# Editing a nanobody against a nucleotidyl transferase domain

The target was a polymerase nucleotidyl transferase domain-containing protein from Eubacteriales.

Target sequence: MRHSWKCVTNERFKNQQYIFPTQQADVLRLVQGAKNDHNVKRIIIFGSSVTAQCNPWSDIDVYFEEEKDLLHFSFAGIEAAVDFWTNFTVDEALLAEIEEKGVCVYER

Starting nanobody, numbered sequentially along the chain: QVQLVETGGGLVQTGGSLRLSCKASGRSISSFKMGWFRQAPGKERDFVAKITWNSGSTTYADSVKGRFTISRDNASNMVYLLMNNLKPEDTAVYYCAAAERRDVDLYYPDGADYWGQGTQVTVSS

Here is the predicted structure of the unmutated complex.
């Protein structure tokens, strides 16, 4: 069972209730960016952001599933530190953790 | 198994600087969370700094922000803590810590899976 929290942003996104409230605004910005980028197929949030251990100093662990291997991302307007992987950079063990414990917040 | 070994501790006067090093060995730590904690006598281990392995993003305790710098060298599996403008309240044993699981946070010591032996830093007045 995932922890479920109050949704605290004006605009909703997929599975928002499973993202720790202090990070929901930053995750919304990631999702908004993906809507304008046809190369992004899924965004999965994992790590502490989807657990009760999240705190104001937590980073956001993000998995981007991409059509093509592109070189960079912009995280403008995002307050938390972002650590990210793609389907082109993730190893098998980490991908298994992402698929098991992650929260899909965007899917094209 | 992962082993962490700290070096660089010592005695320094107020206002001085030290650089601590942490060598990680054993196996790949490319997805691990890495950080530094410290423990003064009679106190619990307190968070000092953490760094993401992939993006290199850093977070600091308020008491050290602007004075300490965490960095890493992925090629050598090294994590560093540059400590400037040291104060007597910085006196502690400094520990390198690693977390293998991504669903924990190294802001708290119970999130760490691996610890170094610690290195003493003593700041004299």
């Amino acid at each position: 069972m995932r922890h479920s929290w109050k949704c605290v942003t004006n605009e909703r996104f997929k599975n928002q209730q499973y993202i720790f409230p202090t990070q929901q605004a930053d995750v919304l910005r990631l999702v908004q960016g993906a809507k304008n980028d046809h190369n992004v197929k899924r965004i999965i949030i994992f790590g502490s952001s989807v657990t009760a251990q999240c705190n104001p100093w937590s980073d956001i662990d993000v998995y981007f599933e991409e059509e093509k291997d592109l070189l960079h991302f912009s995280f403008a307007g995002i307050e938390a530190a972002v650590d990210f992987w793609t389907n082109f950079t993730v190893d098998e063990a980490l991908l298994a953790e992402i698929e098991e414990k992650g929260v899909c917040v965007y899917e094209r | 198994q992962v082993q962490l070994v700290e070096t660089g501790g010592g005695l320094v006067q107020t206002g001085g600087s030290l650089r601590l090093s942490c060598k990680a060995s054993g196996r790949s730590i490319s997805s691990f969370k890495m950080g530094w904690f410290r423990q003064a006598p009679g106190k619990e281990r307190d968070f000092v700094a953490k760094i993401t392995w992939n993006s290199g993003s850093t977070t600091y305790a308020d008491s050290v922000k602007g004075r300490f710098t965490i960095s890493r060298d992925n090629a050598s599996n090294m994590v560093y803590l540059l400590m400037n403008n040291l104060k007597p309240e910085d006196t502690a044993v400094y520990y390198c810590a690693a977390a293998e699981r991504r669903d924990v946070d190294l802001y708290y010591p119970d999130g760490a899976d691996y610890w170094g032996q610690g290195t003493q830093v003593t700041v004299s007045s």

All structures and binding changes described here were computed by a model, not measured.

## 1. R to N at position 102 and Y to F at position 108

Both edits fell in the binder's CDR3. R102 lay against target F46, L94 and E97 and formed salt bridges with D61 and D83, while binder Y108 only grazed target N55. In this variant, the predicted interaction with the target was weakened.

No reliable bound structure emerged. The short, neutral asparagine may have been unable to replace arginine's contacts, although the edits were not tested separately.

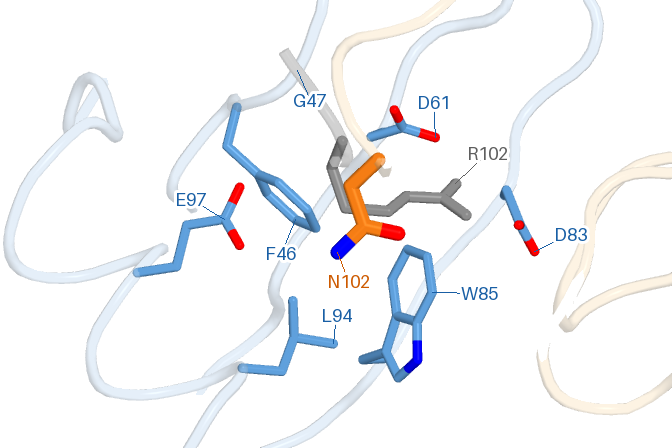
R to N at position 102, with the old side chain in gray, the new one in orange, and target F46, G47, D61, D83, W85, L94 and E97 in blue. Each close-up shows one of several predicted models, with close polar atoms joined by dashes; some don't hold up in repeat predictions, and the text doesn't count them.

## 2. N to S at position 54 and Y to E at position 108

Binder N54, in CDR2, hydrogen-bonded to the backbone of target F84 and rested on W85. Binder Y108 brushed target N55. For this pair of edits, predicted binding was lower.

The model could not place the nanobody with confidence. Serine may have been too short to reach the target strand, or glutamate poorly suited to an already acidic site.

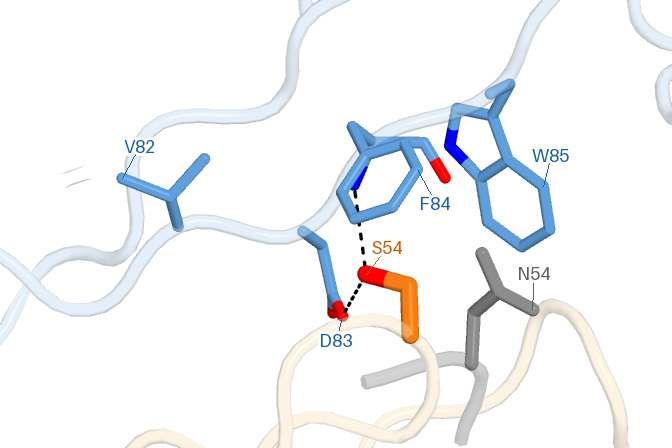
N to S at position 54, with target V82, D83, F84 and W85.

## 3. S to E at position 31 and S to R at position 55

The binder's S31, in CDR1, scarcely reached target L94. Its S55, in CDR2, hydrogen-bonded to target D83 and the backbone of V82. All told, the variant was predicted to bind more weakly.

Its binding geometry was uncertain. A bulky arginine plausibly crowded a place where serine had fitted closely, though the glutamate could also have contributed.

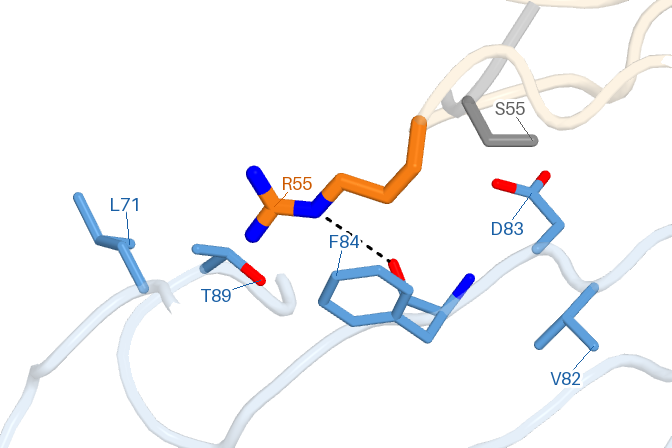
S to R at position 55, with target L71, V82, D83, F84 and T89.

## 4. R to G at position 101 and Y to W at position 108

These CDR3 residues made only glancing contacts, R101 with target E97 and Y108 with target N55. The computed binding outlook was negative, leaving the starting nanobody as the best design so far.

No dependable complex was obtained, and the old contacts explained little. Glycine may have loosened the loop, or tryptophan may have needed too much room.

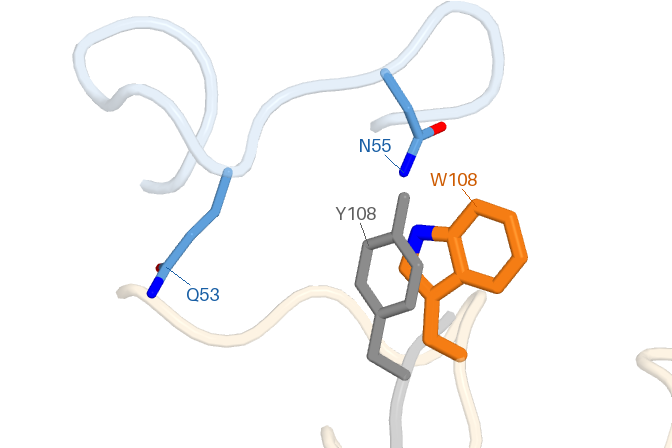
Y to W at position 108, with target Q53 and N55.

## 5. R to H at position 102

This edit replaced the CDR3 arginine that paired with target D61 and D83 and lay along F46, L94 and E97. In the histidine variant, the modelled interaction was strengthened, and it became the best design so far.

Binder H102 gave up the salt bridges but kept contact with target F46 and L94, added W85, and retained the backbone hydrogen bond to S48. Binder Y108 also settled against target N55. A compact ring probably suited this aromatic and aliphatic patch better than a long, charged chain.

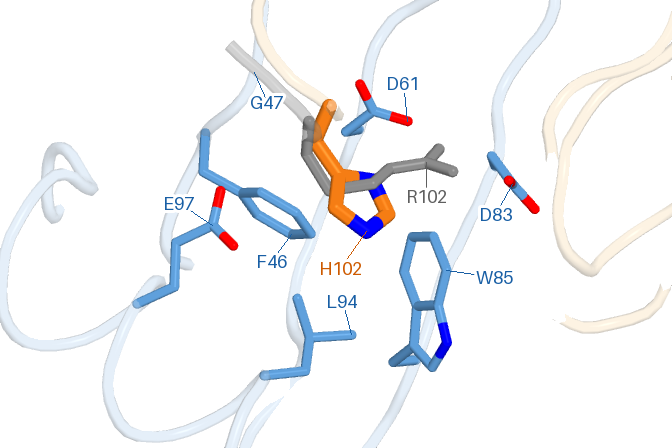
R to H at position 102, with target F46, G47, D61, D83, W85, L94 and E97.

## 6. V to I at position 104

Binder V104, in CDR3, had no lasting contact with the target. For the slightly larger isoleucine, predicted binding was lower than for the best design so far.

I104 found no stable partner either, but contacts shifted elsewhere. Gains included a salt bridge from binder K33 to target D83, while binder K50, T52 and W53 lost contacts with target W57, D59 and D83, respectively. The cost may therefore have come indirectly, through the seating of CDR2.

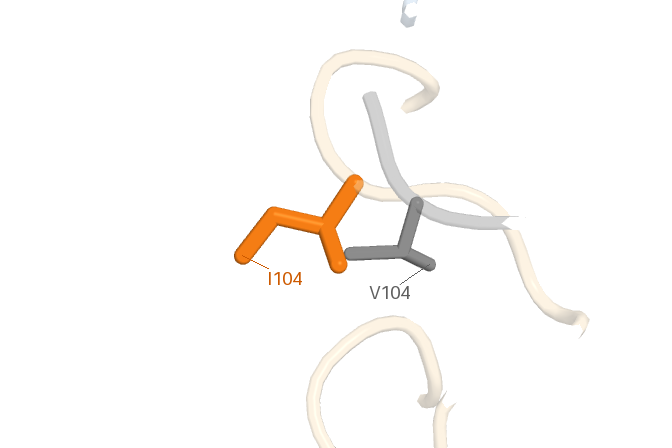
V to I at position 104, with no target residue near enough to be drawn.

## 7. W to M at position 53 and D to L at position 103

Binder W53, in CDR2, leaned on target W85 and hydrogen-bonded through its backbone to D83. Binder D103, in CDR3, touched target G47. Overall, this variant was expected to bind far more weakly.

The model found no convincing arrangement for the complex. Either losing the aromatic contact or putting a hydrophobic leucine in a polar position could have been responsible.

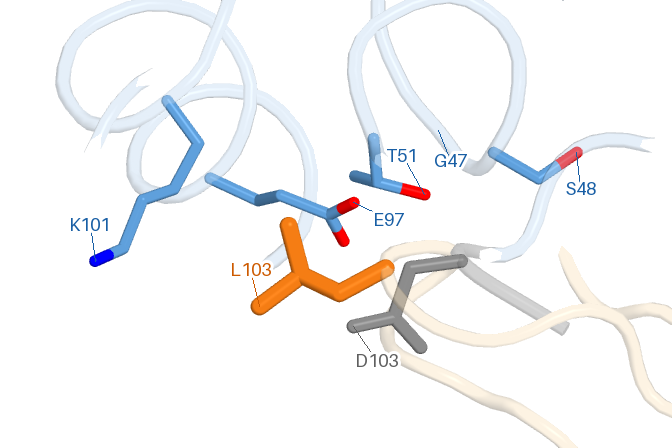
D to L at position 103, with target G47, S48, T51, E97 and K101.

## 8. W to M at position 53 and N to T at position 54

These CDR2 neighbours both contacted target D83 and W85, and N54 also hydrogen-bonded to the backbone of target F84. In this variant, the predicted interaction was greatly weakened.

New contacts could not be assigned reliably. Threonine branches close to the backbone and lacks asparagine's amide, which may have disturbed the fit to the strand. The methionine, shared with the previous variant, was also a possible cause.

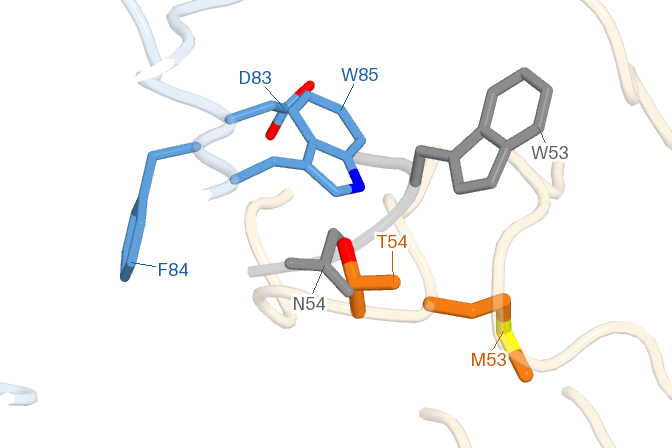
W to M at position 53 and N to T at position 54, with target D83, F84 and W85.

## 9. W to R at position 53 and V to I at position 104

Binder W53 engaged target D83 and W85, whereas binder V104 had no regular partner. For these edits together, predicted binding was higher, and both joined H102 in the best design so far.

Binder R53 preserved the tryptophan's contacts, and I104 now reached target Q53. Binder K33 replaced K50 in a salt bridge with target D59, binder H102 hydrogen-bonded to target D61, and binder D103 exchanged its contact with target G47 for a backbone hydrogen bond to T51.

Since isoleucine alone had been unfavorable, the arginine appeared to make the difference, at least alongside I104. Its positive charge may have suited the acidic surface while its long chain still covered target W85.

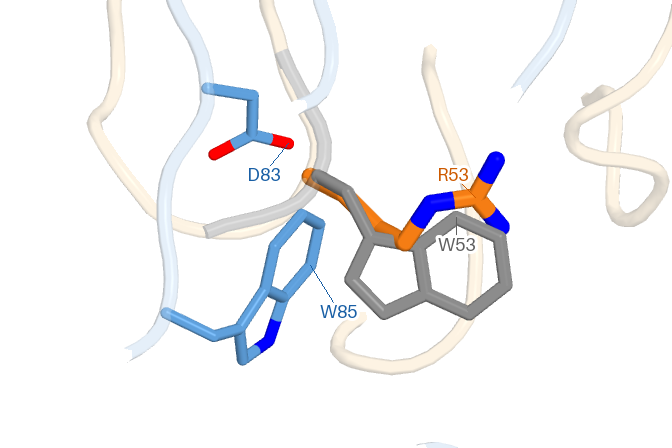
W to R at position 53, with target D83 and W85.

## 10. K to Y at position 33 and S to H at position 55

Binder K33, in CDR1, formed a salt bridge with target D59. Binder S55 hydrogen-bonded to target V82 and D83 and nestled against F84. All told, the variant was predicted to bind much more weakly.

No trustworthy bound structure resulted. Loss of the charge pair and crowding of the strand by histidine were both plausible causes.

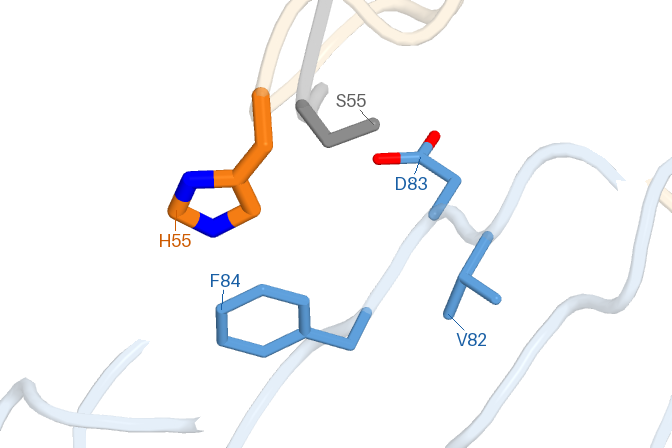
S to H at position 55, with target V82, D83 and F84.

## 11. S to R at position 57 and Y to M at position 107

Binder S57, in CDR2, touched target A81 and hydrogen-bonded to the backbone of V82. Binder Y107, in CDR3, lay against target W57. The computed outlook for binding was strongly negative.

The new residues still touched target A81 and W57, but position 57 lost its hydrogen bond. Binder K50 regained its salt bridge, while binder T52 and D105 lost contacts with target D59, and binder R53 left target W85. Arginine may have displaced CDR2, or methionine may have been a poor substitute for an aromatic ring.

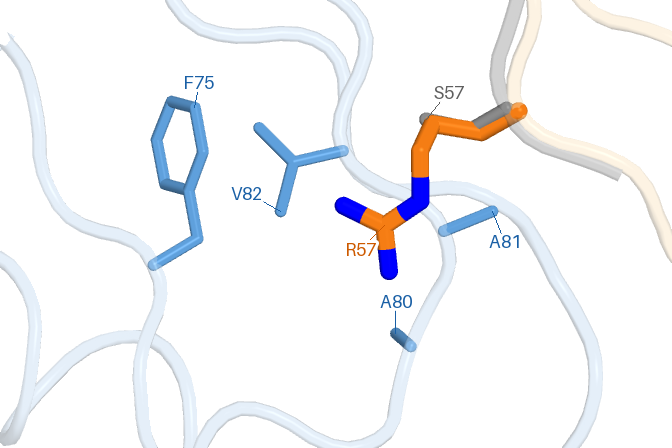
S to R at position 57, with target F75, A80, A81 and V82.

## 12. Y to L at position 108

In the best design so far, binder Y108 rested on target N55. In the leucine variant, the modelled interaction was weakened.

L108 made no persistent target contact, and nothing was gained elsewhere. Leucine probably lacked the reach and flat face that let tyrosine meet this target loop.

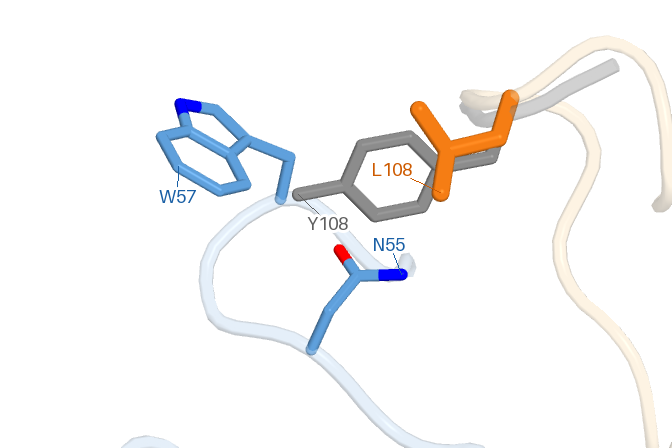
Y to L at position 108, with target N55 and W57.

## 13. Y to G at position 108

This edit removed the binder side chain lying against target N55 altogether. For glycine, predicted binding was much lower.

G108 did not engage the target. Binder D105 traded its hydrogen bond to target D59 for bonds to S48 and N55, binder D103 lost its bond to target T51, and binder T59 met target W57. The larger penalty than with leucine suggested that a side chain here also helped shape CDR3.

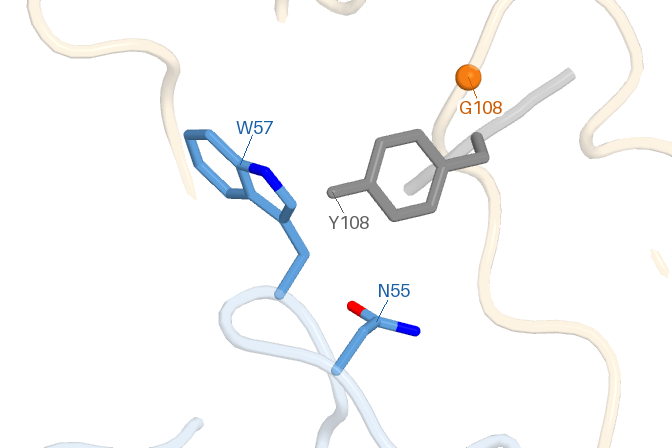
Y to G at position 108, with target N55 and W57.

## 14. K to Y at position 33

Here the binder lysine paired with target D59 was replaced on its own. The variant was expected to bind the target far more weakly.

The nanobody could not be positioned with confidence, probably because a bulky, neutral ring could not stand in for the charge pair. This edit was enough to account for the large loss in variant 10, leaving the effect of histidine at position 55 unknown.

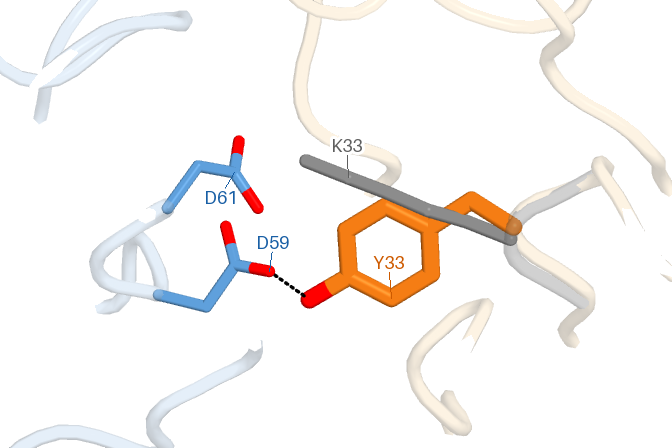
K to Y at position 33, with target D59 and D61.

## 15. S to N at position 57 and H to F at position 102

Binder S57 contacted target A81 and the V82 backbone. Binder H102 sat among target F46, W85 and L94 and hydrogen-bonded to D61. The computed binding outlook was positive, and both edits were carried into the best design so far.

N57 kept the serine's contacts. F102 held the same hydrophobic neighbours and the backbone bond to target S48, and now lay against D61 without a hydrogen bond. Binder K50 recovered its salt bridge with target D59. A less polar ring may have fitted the patch better, although neither edit was tested alone.

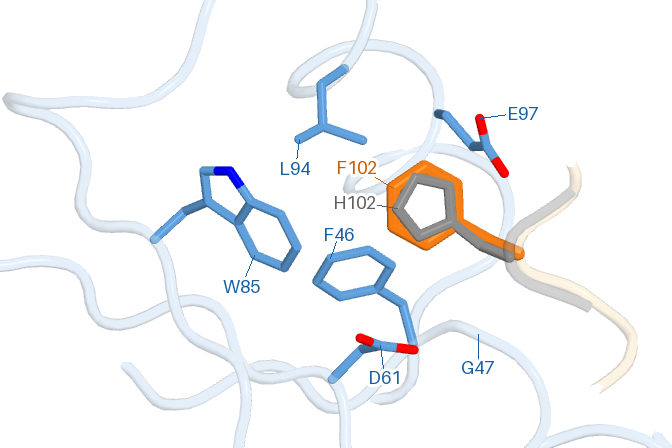
H to F at position 102, with target F46, G47, D61, W85, L94 and E97.

## 16. K to R at position 50 and Y to S at position 108

Binder K50, in CDR2, paired with target D59 and hydrogen-bonded to the backbone of W57. Binder Y108 lay on target N55. In this variant, the predicted interaction was greatly weakened.

R50 kept only the salt bridge, and S108 had no steady partner. Binder D105 and Y107 gained hydrogen bonds, but F102, D103 and I104 lost contacts with target D61, T51 and Q53, respectively. The result resembled that of glycine at position 108, suggesting an unsettled CDR3, though arginine may have added to the cost.

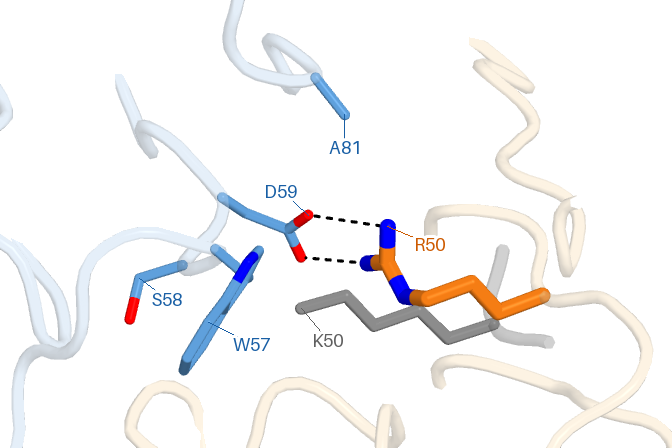
K to R at position 50, with target W57, S58, D59 and A81.

## The resulting design and what the predictions favored

Variant 15 was the best overall, with a confidently modelled interface and far stronger predicted binding than the starting nanobody. It carried W to R at position 53, S to N at position 57, R to F at position 102 and V to I at position 104.

Final sequence: QVQLVETGGGLVQTGGSLRLSCKASGRSISSFKMGWFRQAPGKERDFVAKITRNSGNTTYADSVKGRFTISRDNASNMVYLLMNNLKPEDTAVYYCAAAERFDIDLYYPDGADYWGQGTQVTVSS

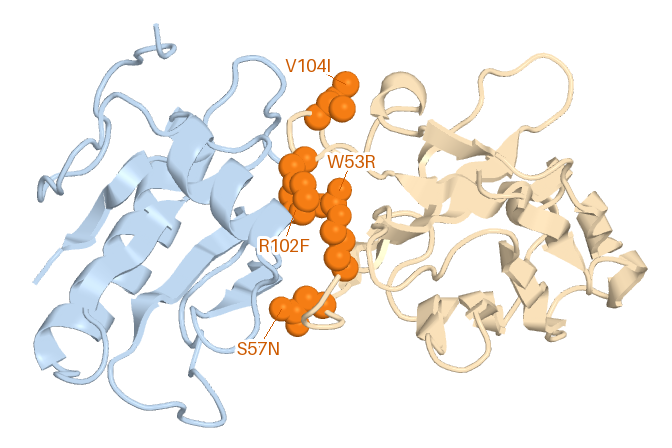
The whole final complex, with the target in pale blue, the binder in pale orange and the side chains that differ from the start as orange spheres.

In CDR3, the predictions favored a ring at binder position 102, set against target F46, W85 and L94, even at the expense of salt bridges. They also favored tyrosine at position 108 against target N55, and the best design kept Y107 against target W57. Isoleucine at position 104 was part of an improvement only alongside arginine at position 53.

Facing the target's acidic residues, the favored binder was positively charged, with K33 and K50 at target D59 and R53 beside target D83 and W85. Small polar residues, N54, S55 and either serine or asparagine at position 57, supplied hydrogen bonds along the target strand from V82 to F84.

The predictions argued most directly against replacing binder K33 with tyrosine or shrinking Y108. Bulky residues at positions 55 and 57, methionine at 53 or 107, leucine at 103, and replacements of K50 or N54 also looked unfavorable, although that evidence came only from paired edits.